# Mutating an antibody against a mouse LCCL domain

The target was the LCCL domain of mouse cysteine-rich secretory protein LCCL domain-containing 1: TVQAVTCETTVEQLCPFHKPASHCPRVYCPRNCMQSNPHYARVIGTRIYSDLSSICRAAVHAGVVRNHGGYVDVMPVDKRKMYTASFQNGIFSESLQNPTGGK

The starting binder was an antibody Fv, numbered sequentially along each chain: VH: QITLKESGPTLVKPTQTLTLTCTVSGFSPTYHLDHWIRQPPGKALEWLGVISDTGHKLYNAAFMSRLTITKDNSKNQVVLTMNNMDPVDTATYYCARSGGDRWYFFYWGQGTLVTVSS VL: DIQMTQSPSSLSASVGDRVTITCKASQDIDDFLAWYQQKPGKAPKLLIYDASTRHTGVPDRFSGSGYGTDFTFTISSLQPEDIATYFCQQAQSSPLTFGQGTKLEIK

Predicted structure:
Amino acid sequence: TVQAVTCETTVEQLCPFHKPASHCPRVYCPRNCMQSNPHYARVIGTRIYSDLSSICRAAVHAGVVRNHGGYVDVMPVDKRKMYTASFQNGIFSESLQNPTGGK
Amino acid sequence: QITLKESGPTLVKPTQTLTLTCTVSGFSPTYHLDHWIRQPPGKALEWLGVISDTGHKLYNAAFMSRLTITKDNSKNQVVLTMNNMDPVDTATYYCARSGGDRWYFFYWGQGTLVTVSS
Amino acid sequence: DIQMTQSPSSLSASVGDRVTITCKASQDIDDFLAWYQQKPGKAPKLLIYDASTRHTGVPDRFSGSGYGTDFTFTISSLQPEDIATYFCQQAQSSPLTFGQGTKLEIK
């Protein structure tokens, strides 16, 4: 089943950690997520992203989808000690060290 | 209309720290990013780093060990600090402003030539 | 880092000529490419962004095209005031990188 989301929907919101064995539902990202306000739709990391990140903006950053949107599969991975900032595909991502929360 | 102007010393000795200030005049209501870019004489432009209106920063890895960019929104100033200057750092230093999603430089300061010489 | 390679490094042409400059990226940058004009002693001036969109106030004789790795900048009819160095810039990923420039002279 494909779930419609907004440019602001995070991995944490879609896939709360209380169900780690379940894969996240496939989502359909709307168009124009590159232009979303970064204060409300953060992207944290490069290639591997914090679960605090907007799914759709992270997908644009990674090159999985273009700004017109599309289908995105979310693959949860182990929490990293550090997430590296970069600028890619119109998205300025943030860095994060020693995260205390989920993924 | 927005204007940018670089100010600071034009002659620096090797090993000294360079501090340049970019003063932004005019009103800009939109989210924006301010960059430092330099051009050695006769050579290509080199991007040094960027700071957002909220203080989010990114530096070129080639310079990041000696580079600091800060912003004072109350004074509309963006400050570049570059430690341990060397003659190869002789260049014209520009501040420039881009939008948030595609980093093209719509606004440039006039540039200031910084010569690093003993 | 993405390398931007321009061709040619210098060019001499007559008023009225069609001038073409190319820029090649070391990896796919989609249409995240800009072209600048720089006259001696002056800051660069943005001419083309998103590979093909003219910036406000830029004359129609300036155009750009390309997608991916191969990009072309064209002056359809060279004017005397177009003497300058032209260079490309990729905006696909940090660090932002620039072509080495093409110095354009009038014969």

Every structure and binding outcome here was computed, and none was measured.

The site centered on target strand residues Phe87 and Phe92 and the loop between them, which carries Asn89. Heavy-chain Trp103 touched both rings, while light-chain CDR3 hydrogen-bonded to the target backbone. Target Met34, Pro38 and Arg66 offered outlying contacts.

## Round 1: heavy-chain Gly100Thr, light-chain Ser94Asn

Gly100Thr/Ser94Asn is worth a look, because it impaired predicted binding relative to the start. Heavy-chain Gly100 had only grazed the target, while light-chain Ser94 had hydrogen-bonded to the backbone of target Phe87. The mutant could not be placed reliably, leaving the cause unclear, and it was dropped.

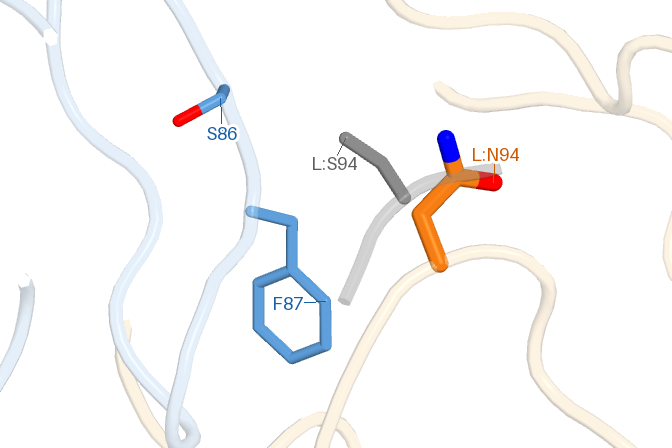
Light-chain Ser94Asn beside target Ser86 and Phe87, with the old side chain gray, the new one orange and the target's residues blue. These views use one predicted model apiece and draw its polar contacts as dashes; a bond that most other predictions lack is treated as absent in the text.

## Round 2: heavy-chain Asp101Val/Trp103Val, light-chain Gln92Trp

Asp101Val/Trp103Val/Gln92Trp was evaluated next, giving a looser predicted binder than the start. The original residues had contacted target Met34 and Gln35, both phenylalanines, and Asn89, respectively. Losing polar groups and aromatic surface together may have hurt, but no dependable structure emerged to show it. The start was retained.

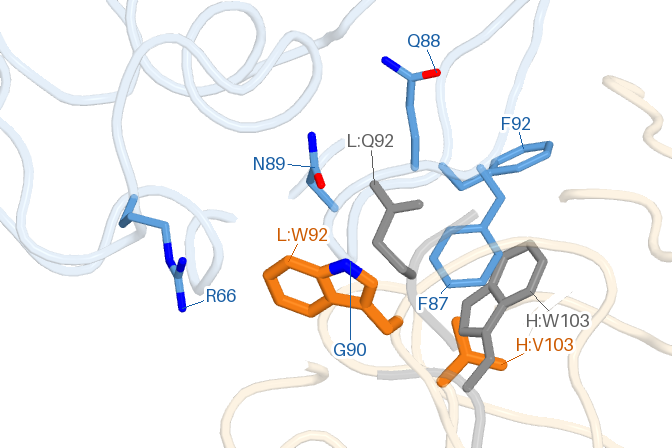
Light-chain Gln92Trp and heavy-chain Trp103Val around target Phe87, Asn89 and Phe92.

## Round 3: heavy-chain Lys57Tyr, light-chain Phe32Tyr

The predicted consequence of Lys57Tyr/Phe32Tyr was preserved binding. Heavy-chain position 57 only brushed target Phe92 with either side chain. Light-chain Tyr32 kept a ring against target Asn89 and also reached Met34. Other contacts came and went, and neither mutation was kept.

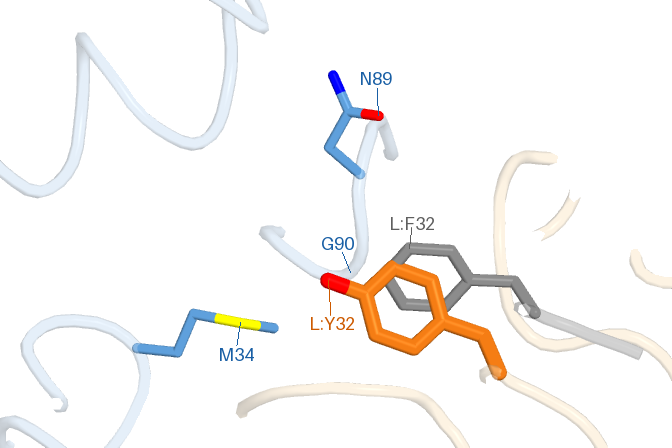
Light-chain Phe32Tyr with target Met34, Asn89 and Gly90.

## Round 4: heavy-chain Trp103Phe, light-chain Asp30Ser

Trp103Phe/Asp30Ser merits a look, because it hardly moved predicted binding. Heavy-chain Phe103 still covered both target phenylalanines and added Gly90 and Ile91, suggesting that a smaller ring sufficed. Light-chain Ser30 replaced a salt bridge to target Arg66 with a hydrogen bond. The start remained the best design so far.

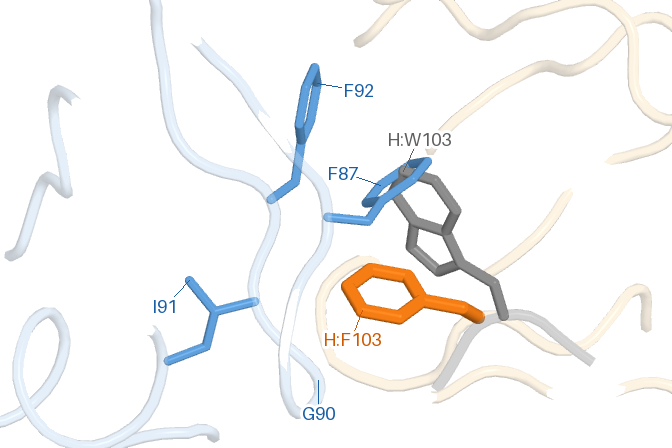
Heavy-chain Trp103Phe with target Phe87, Gly90, Ile91 and Phe92.

## Round 5: heavy-chain His56Phe, light-chain Ser94Asp

With His56Phe/Ser94Asp, the antibody was predicted to bind more loosely than the start. Heavy-chain His56 had hydrogen-bonded to the backbone of target Ser93, which a phenyl ring cannot do, and light-chain Asp94 put a charge where serine had met target Phe87. Without a trustworthy model, neither could be blamed. Both were discarded.

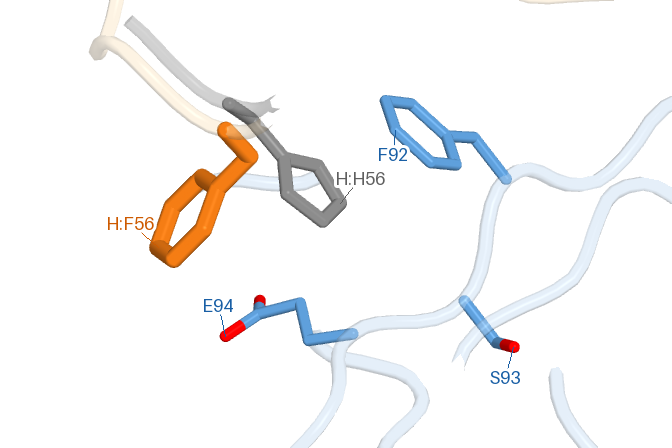
Heavy-chain His56Phe with target Phe92, Ser93 and Glu94.

## Round 6: heavy-chain Leu58Ser, light-chain Gln92Asn

The computed consequence of Leu58Ser/Gln92Asn was weakened binding. Heavy-chain Leu58 had rested against target Ala85, Ser86 and Phe92, and light-chain Gln92 had hydrogen-bonded to target Asn89. The shorter replacements may have fallen out of reach, though their placement was uncertain. Neither went forward.

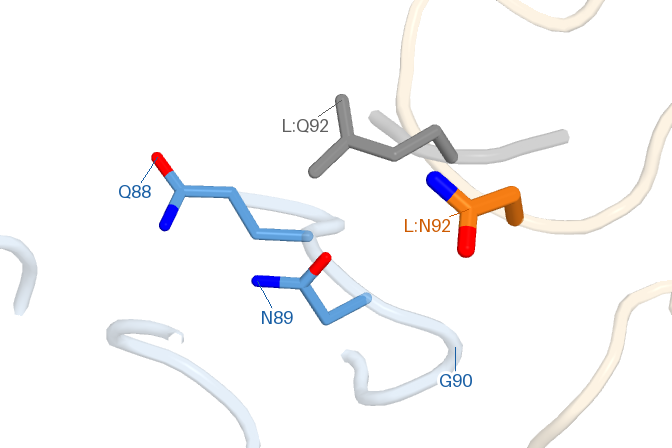
Light-chain Gln92Asn with target Gln88, Asn89 and Gly90.

## Round 7: heavy-chain Gly100Thr, light-chain Ala91Met/Gln92Arg

Gly100Thr/Ala91Met/Gln92Arg deserves a look, because it improved predicted binding. Light-chain Met91 pressed against target Phe87, which alanine had scarcely reached. Light-chain Arg92 kept the hydrogen bonds to target Asn89 and added packing, while heavy-chain Thr100 stayed peripheral. Longer side chains plausibly filled spare room, but no single mutation can take the credit. All three were carried forward.

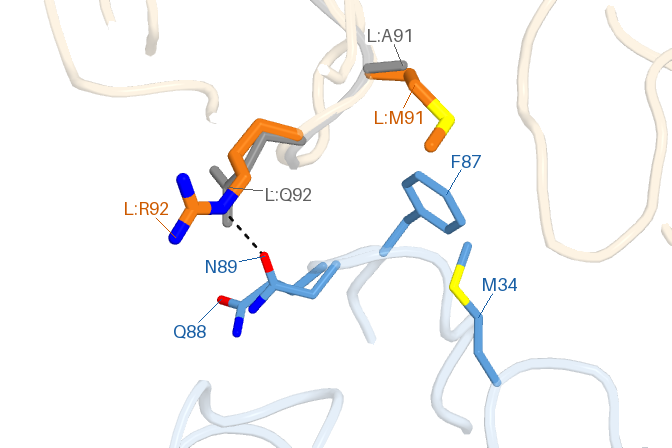
Light-chain Ala91Met/Gln92Arg with target Met34, Phe87, Gln88 and Asn89.

## Round 8: heavy-chain His56Lys, light-chain Phe32Gln/Met91His

Evaluating His56Lys/Phe32Gln/Met91His gave a far looser predicted binder than the round 7 design. Heavy-chain Lys56 lost target Glu94, light-chain Gln32 left target Asn89 for Met34, and light-chain His91 only skimmed target Phe87 and Gly90. The antibody also shifted on the target, perhaps because the more polar set packed poorly. It was rejected.

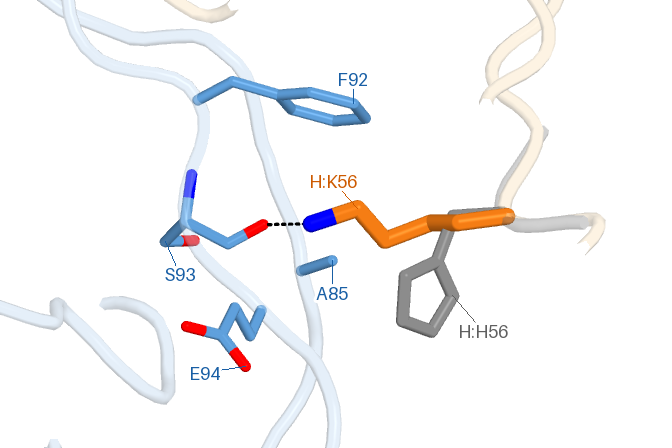
Heavy-chain His56Lys near target Phe92, Ser93 and Glu94, with the old binder laid onto the new pose.

## Round 9: heavy-chain Trp103Phe, light-chain Asp30Tyr/Ser94Asp

The modelled result of Trp103Phe/Asp30Tyr/Ser94Asp was preserved binding. Heavy-chain Phe103 held both target rings, and light-chain Tyr30 lay against target Arg66 with a hydrogen bond. Light-chain Asp94 retained the bonds to target Phe87, so aspartate could fit here despite round 5. The round 7 design stayed.

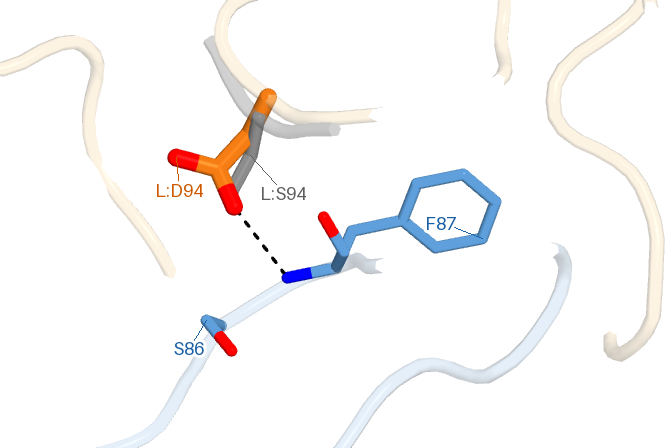
Light-chain Ser94Asp with target Ser86 and Phe87.

## Round 10: heavy-chain Asp101Asn, light-chain Met91Trp/Arg92Leu

Asp101Asn/Met91Trp/Arg92Leu is of interest because it left predicted binding about level. Heavy-chain Asn101 traded a hydrogen bond to target Gln35 for bonds to the backbone of Met34 and Gly90. Light-chain Trp91 hardly met target Phe87, and light-chain Leu92 kept only its backbone bond to target Asn89. Gains may have offset losses, and nothing was adopted.

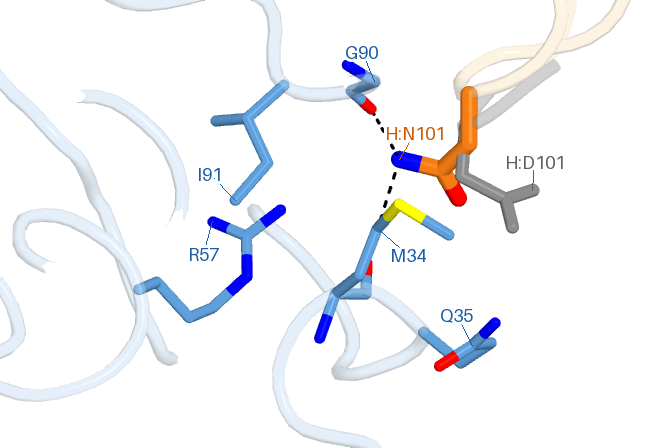
Heavy-chain Asp101Asn with target Met34, Gln35 and Gly90.

## Round 11: heavy-chain Leu33Phe, light-chain Ser94Asn

Leu33Phe/Ser94Asn came next, giving a tighter predicted binder than the best design so far. Heavy-chain Phe33 set a ring against target Phe92, plausibly a better match than leucine. Light-chain Asn94 kept its bonds to target Phe87 and reached Ser86. Elsewhere, heavy-chain Arg102 gained a backbone bond to target Gly90, while light-chain Met91 lost its packing.

Both mutations were kept. The design now included the pair rejected in round 1, suggesting that their effect depended on their neighbors.

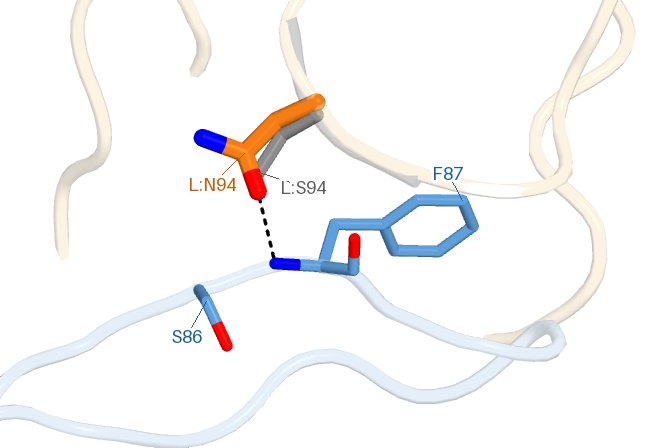
Light-chain Ser94Asn with target Ser86 and Phe87.

## Round 12: heavy-chain Gly99Thr/Trp103Val, light-chain Ser93Met

The predicted effect of Gly99Thr/Trp103Val/Ser93Met was preserved binding. Heavy-chain position 99 still made no lasting contact, and light-chain position 93 stayed marginal. Heavy-chain Val103 held target Phe87 but lost Phe92, which heavy-chain Val50 picked up, perhaps compensating. The round 11 design stood.

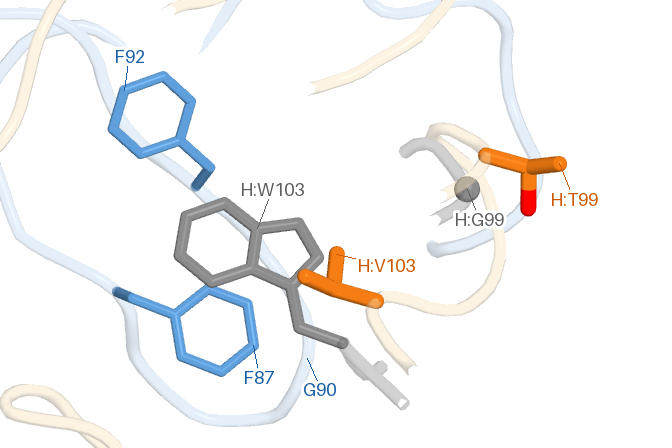
Heavy-chain Gly99Thr/Trp103Val with target Phe87, Gly90 and Phe92.

## Round 13: light-chain Asp30Asn/Ser93Met

Asp30Asn/Ser93Met is worth examining, because it improved modelled binding. Light-chain position 30 only grazed target Arg66 before and after, whereas light-chain Met93 now lay against target Gln88. That added surface may have helped, though the same methionine had not made this contact in round 12. Both mutations went forward.

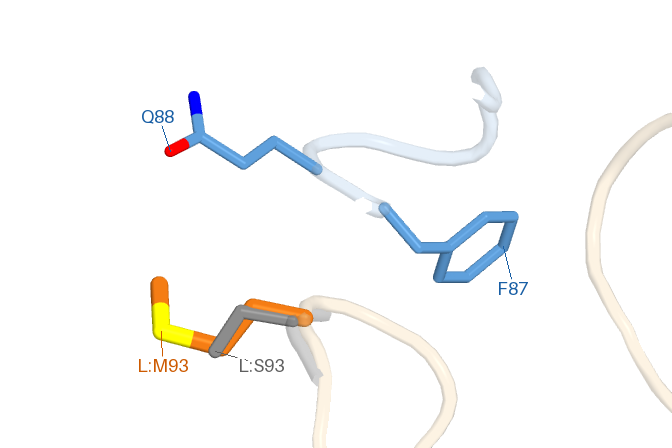
Light-chain Ser93Met with target Phe87 and Gln88.

## Round 14: heavy-chain Phe33Leu, light-chain Asn94Glu

With Phe33Leu/Asn94Glu, the predicted binder was far looser than the round 13 design. Heavy-chain Leu33 still touched target Phe92. Light-chain Glu94 kept its backbone pairing with target Phe87 but lost the side-chain bond, possibly because glutamate was too long. The bond from heavy-chain Arg102 to target Gly90 also vanished. The pair was dropped.

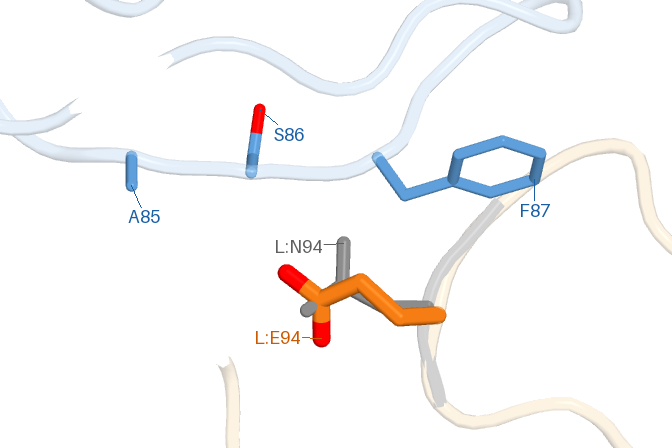
Light-chain Asn94Glu with target Ala85, Ser86 and Phe87.

## Round 15: light-chain Phe32Tyr/Met93Lys

The computed result of Phe32Tyr/Met93Lys was preserved binding. Light-chain Tyr32 added a hydrogen bond to the backbone of target Asn89, while light-chain Lys93 gave up the packing on target Gln88. These changes may have cancelled, and neither was kept.

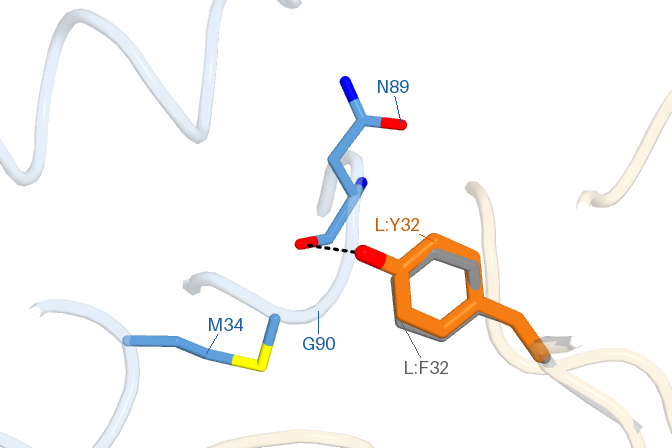
Light-chain Phe32Tyr beside target Met34, Asn89 and Gly90.

## Round 16: heavy-chain Tyr31Thr, light-chain Leu96Trp

Tyr31Thr/Leu96Trp merits attention, because it sharply impaired predicted binding. Heavy-chain Tyr31 had leaned on target loop residues Asn37 and His39, and light-chain Leu96 on target Phe87. Threonine may have been too small or tryptophan too bulky, but the modelled complex was too uncertain to tell. Both were discarded.

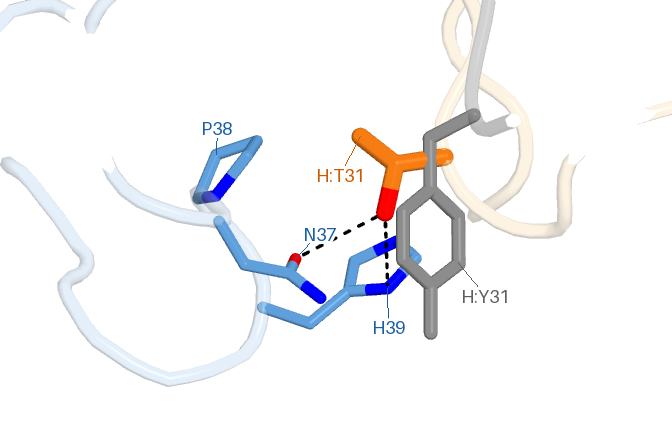
Heavy-chain Tyr31Thr with target Asn37, Pro38 and His39.

## The resulting antibody

The best design overall came from round 13: VH: QITLKESGPTLVKPTQTLTLTCTVSGFSPTYHFDHWIRQPPGKALEWLGVISDTGHKLYNAAFMSRLTITKDNSKNQVVLTMNNMDPVDTATYYCARSGTDRWYFFYWGQGTLVTVSS VL: DIQMTQSPSSLSASVGDRVTITCKASQDINDFLAWYQQKPGKAPKLLIYDASTRHTGVPDRFSGSGYGTDFTFTISSLQPEDIATYFCQQMRMNPLTFGQGTKLEIK

It carried heavy-chain Leu33Phe/Gly100Thr and light-chain Asp30Asn/Ala91Met/Gln92Arg/Ser93Met/Ser94Asn. Its predicted binding was far better than the start's, with moderate confidence in the modelled interface.

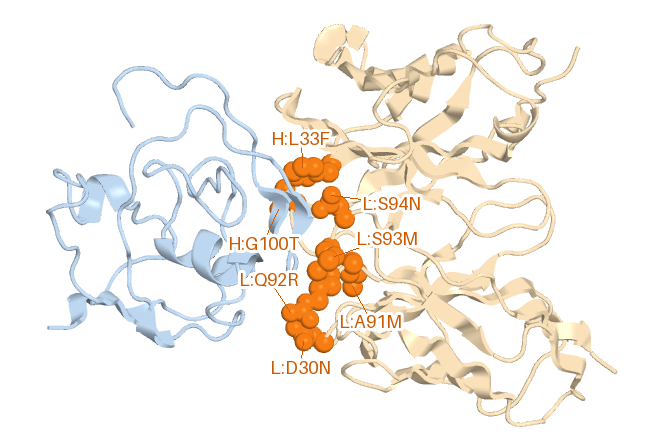
The whole final complex, with the target pale blue, the binder pale orange and the side chains that differ from the start as orange spheres.

## What this target wants

The predictions favor hydrophobic cover for target Phe87 and Phe92, supplied by heavy-chain Phe33, Leu58 and Trp103 and light-chain Leu96. Heavy-chain position 103 also accepted phenylalanine and, in one of two settings, valine.

They also favor backbone pairing from light-chain positions 92 and 94 to target Asn89 and Phe87. The best combination had a long arginine at 92, methionine at 93 and a short, polar asparagine at 94. Rings at heavy-chain 31 and light-chain 32 covered the target's loops, heavy-chain His56 spanned target Phe92 and Glu94, and light-chain 30 tolerated varied chemistry.

Because mutations always came in groups, the warnings are tentative. The predictions discourage shrinking heavy-chain 31 or 58, replacing heavy-chain His56 with phenylalanine or lysine, removing the ring at light-chain 32, and placing glutamate at light-chain 94 or tryptophan at light-chain 96.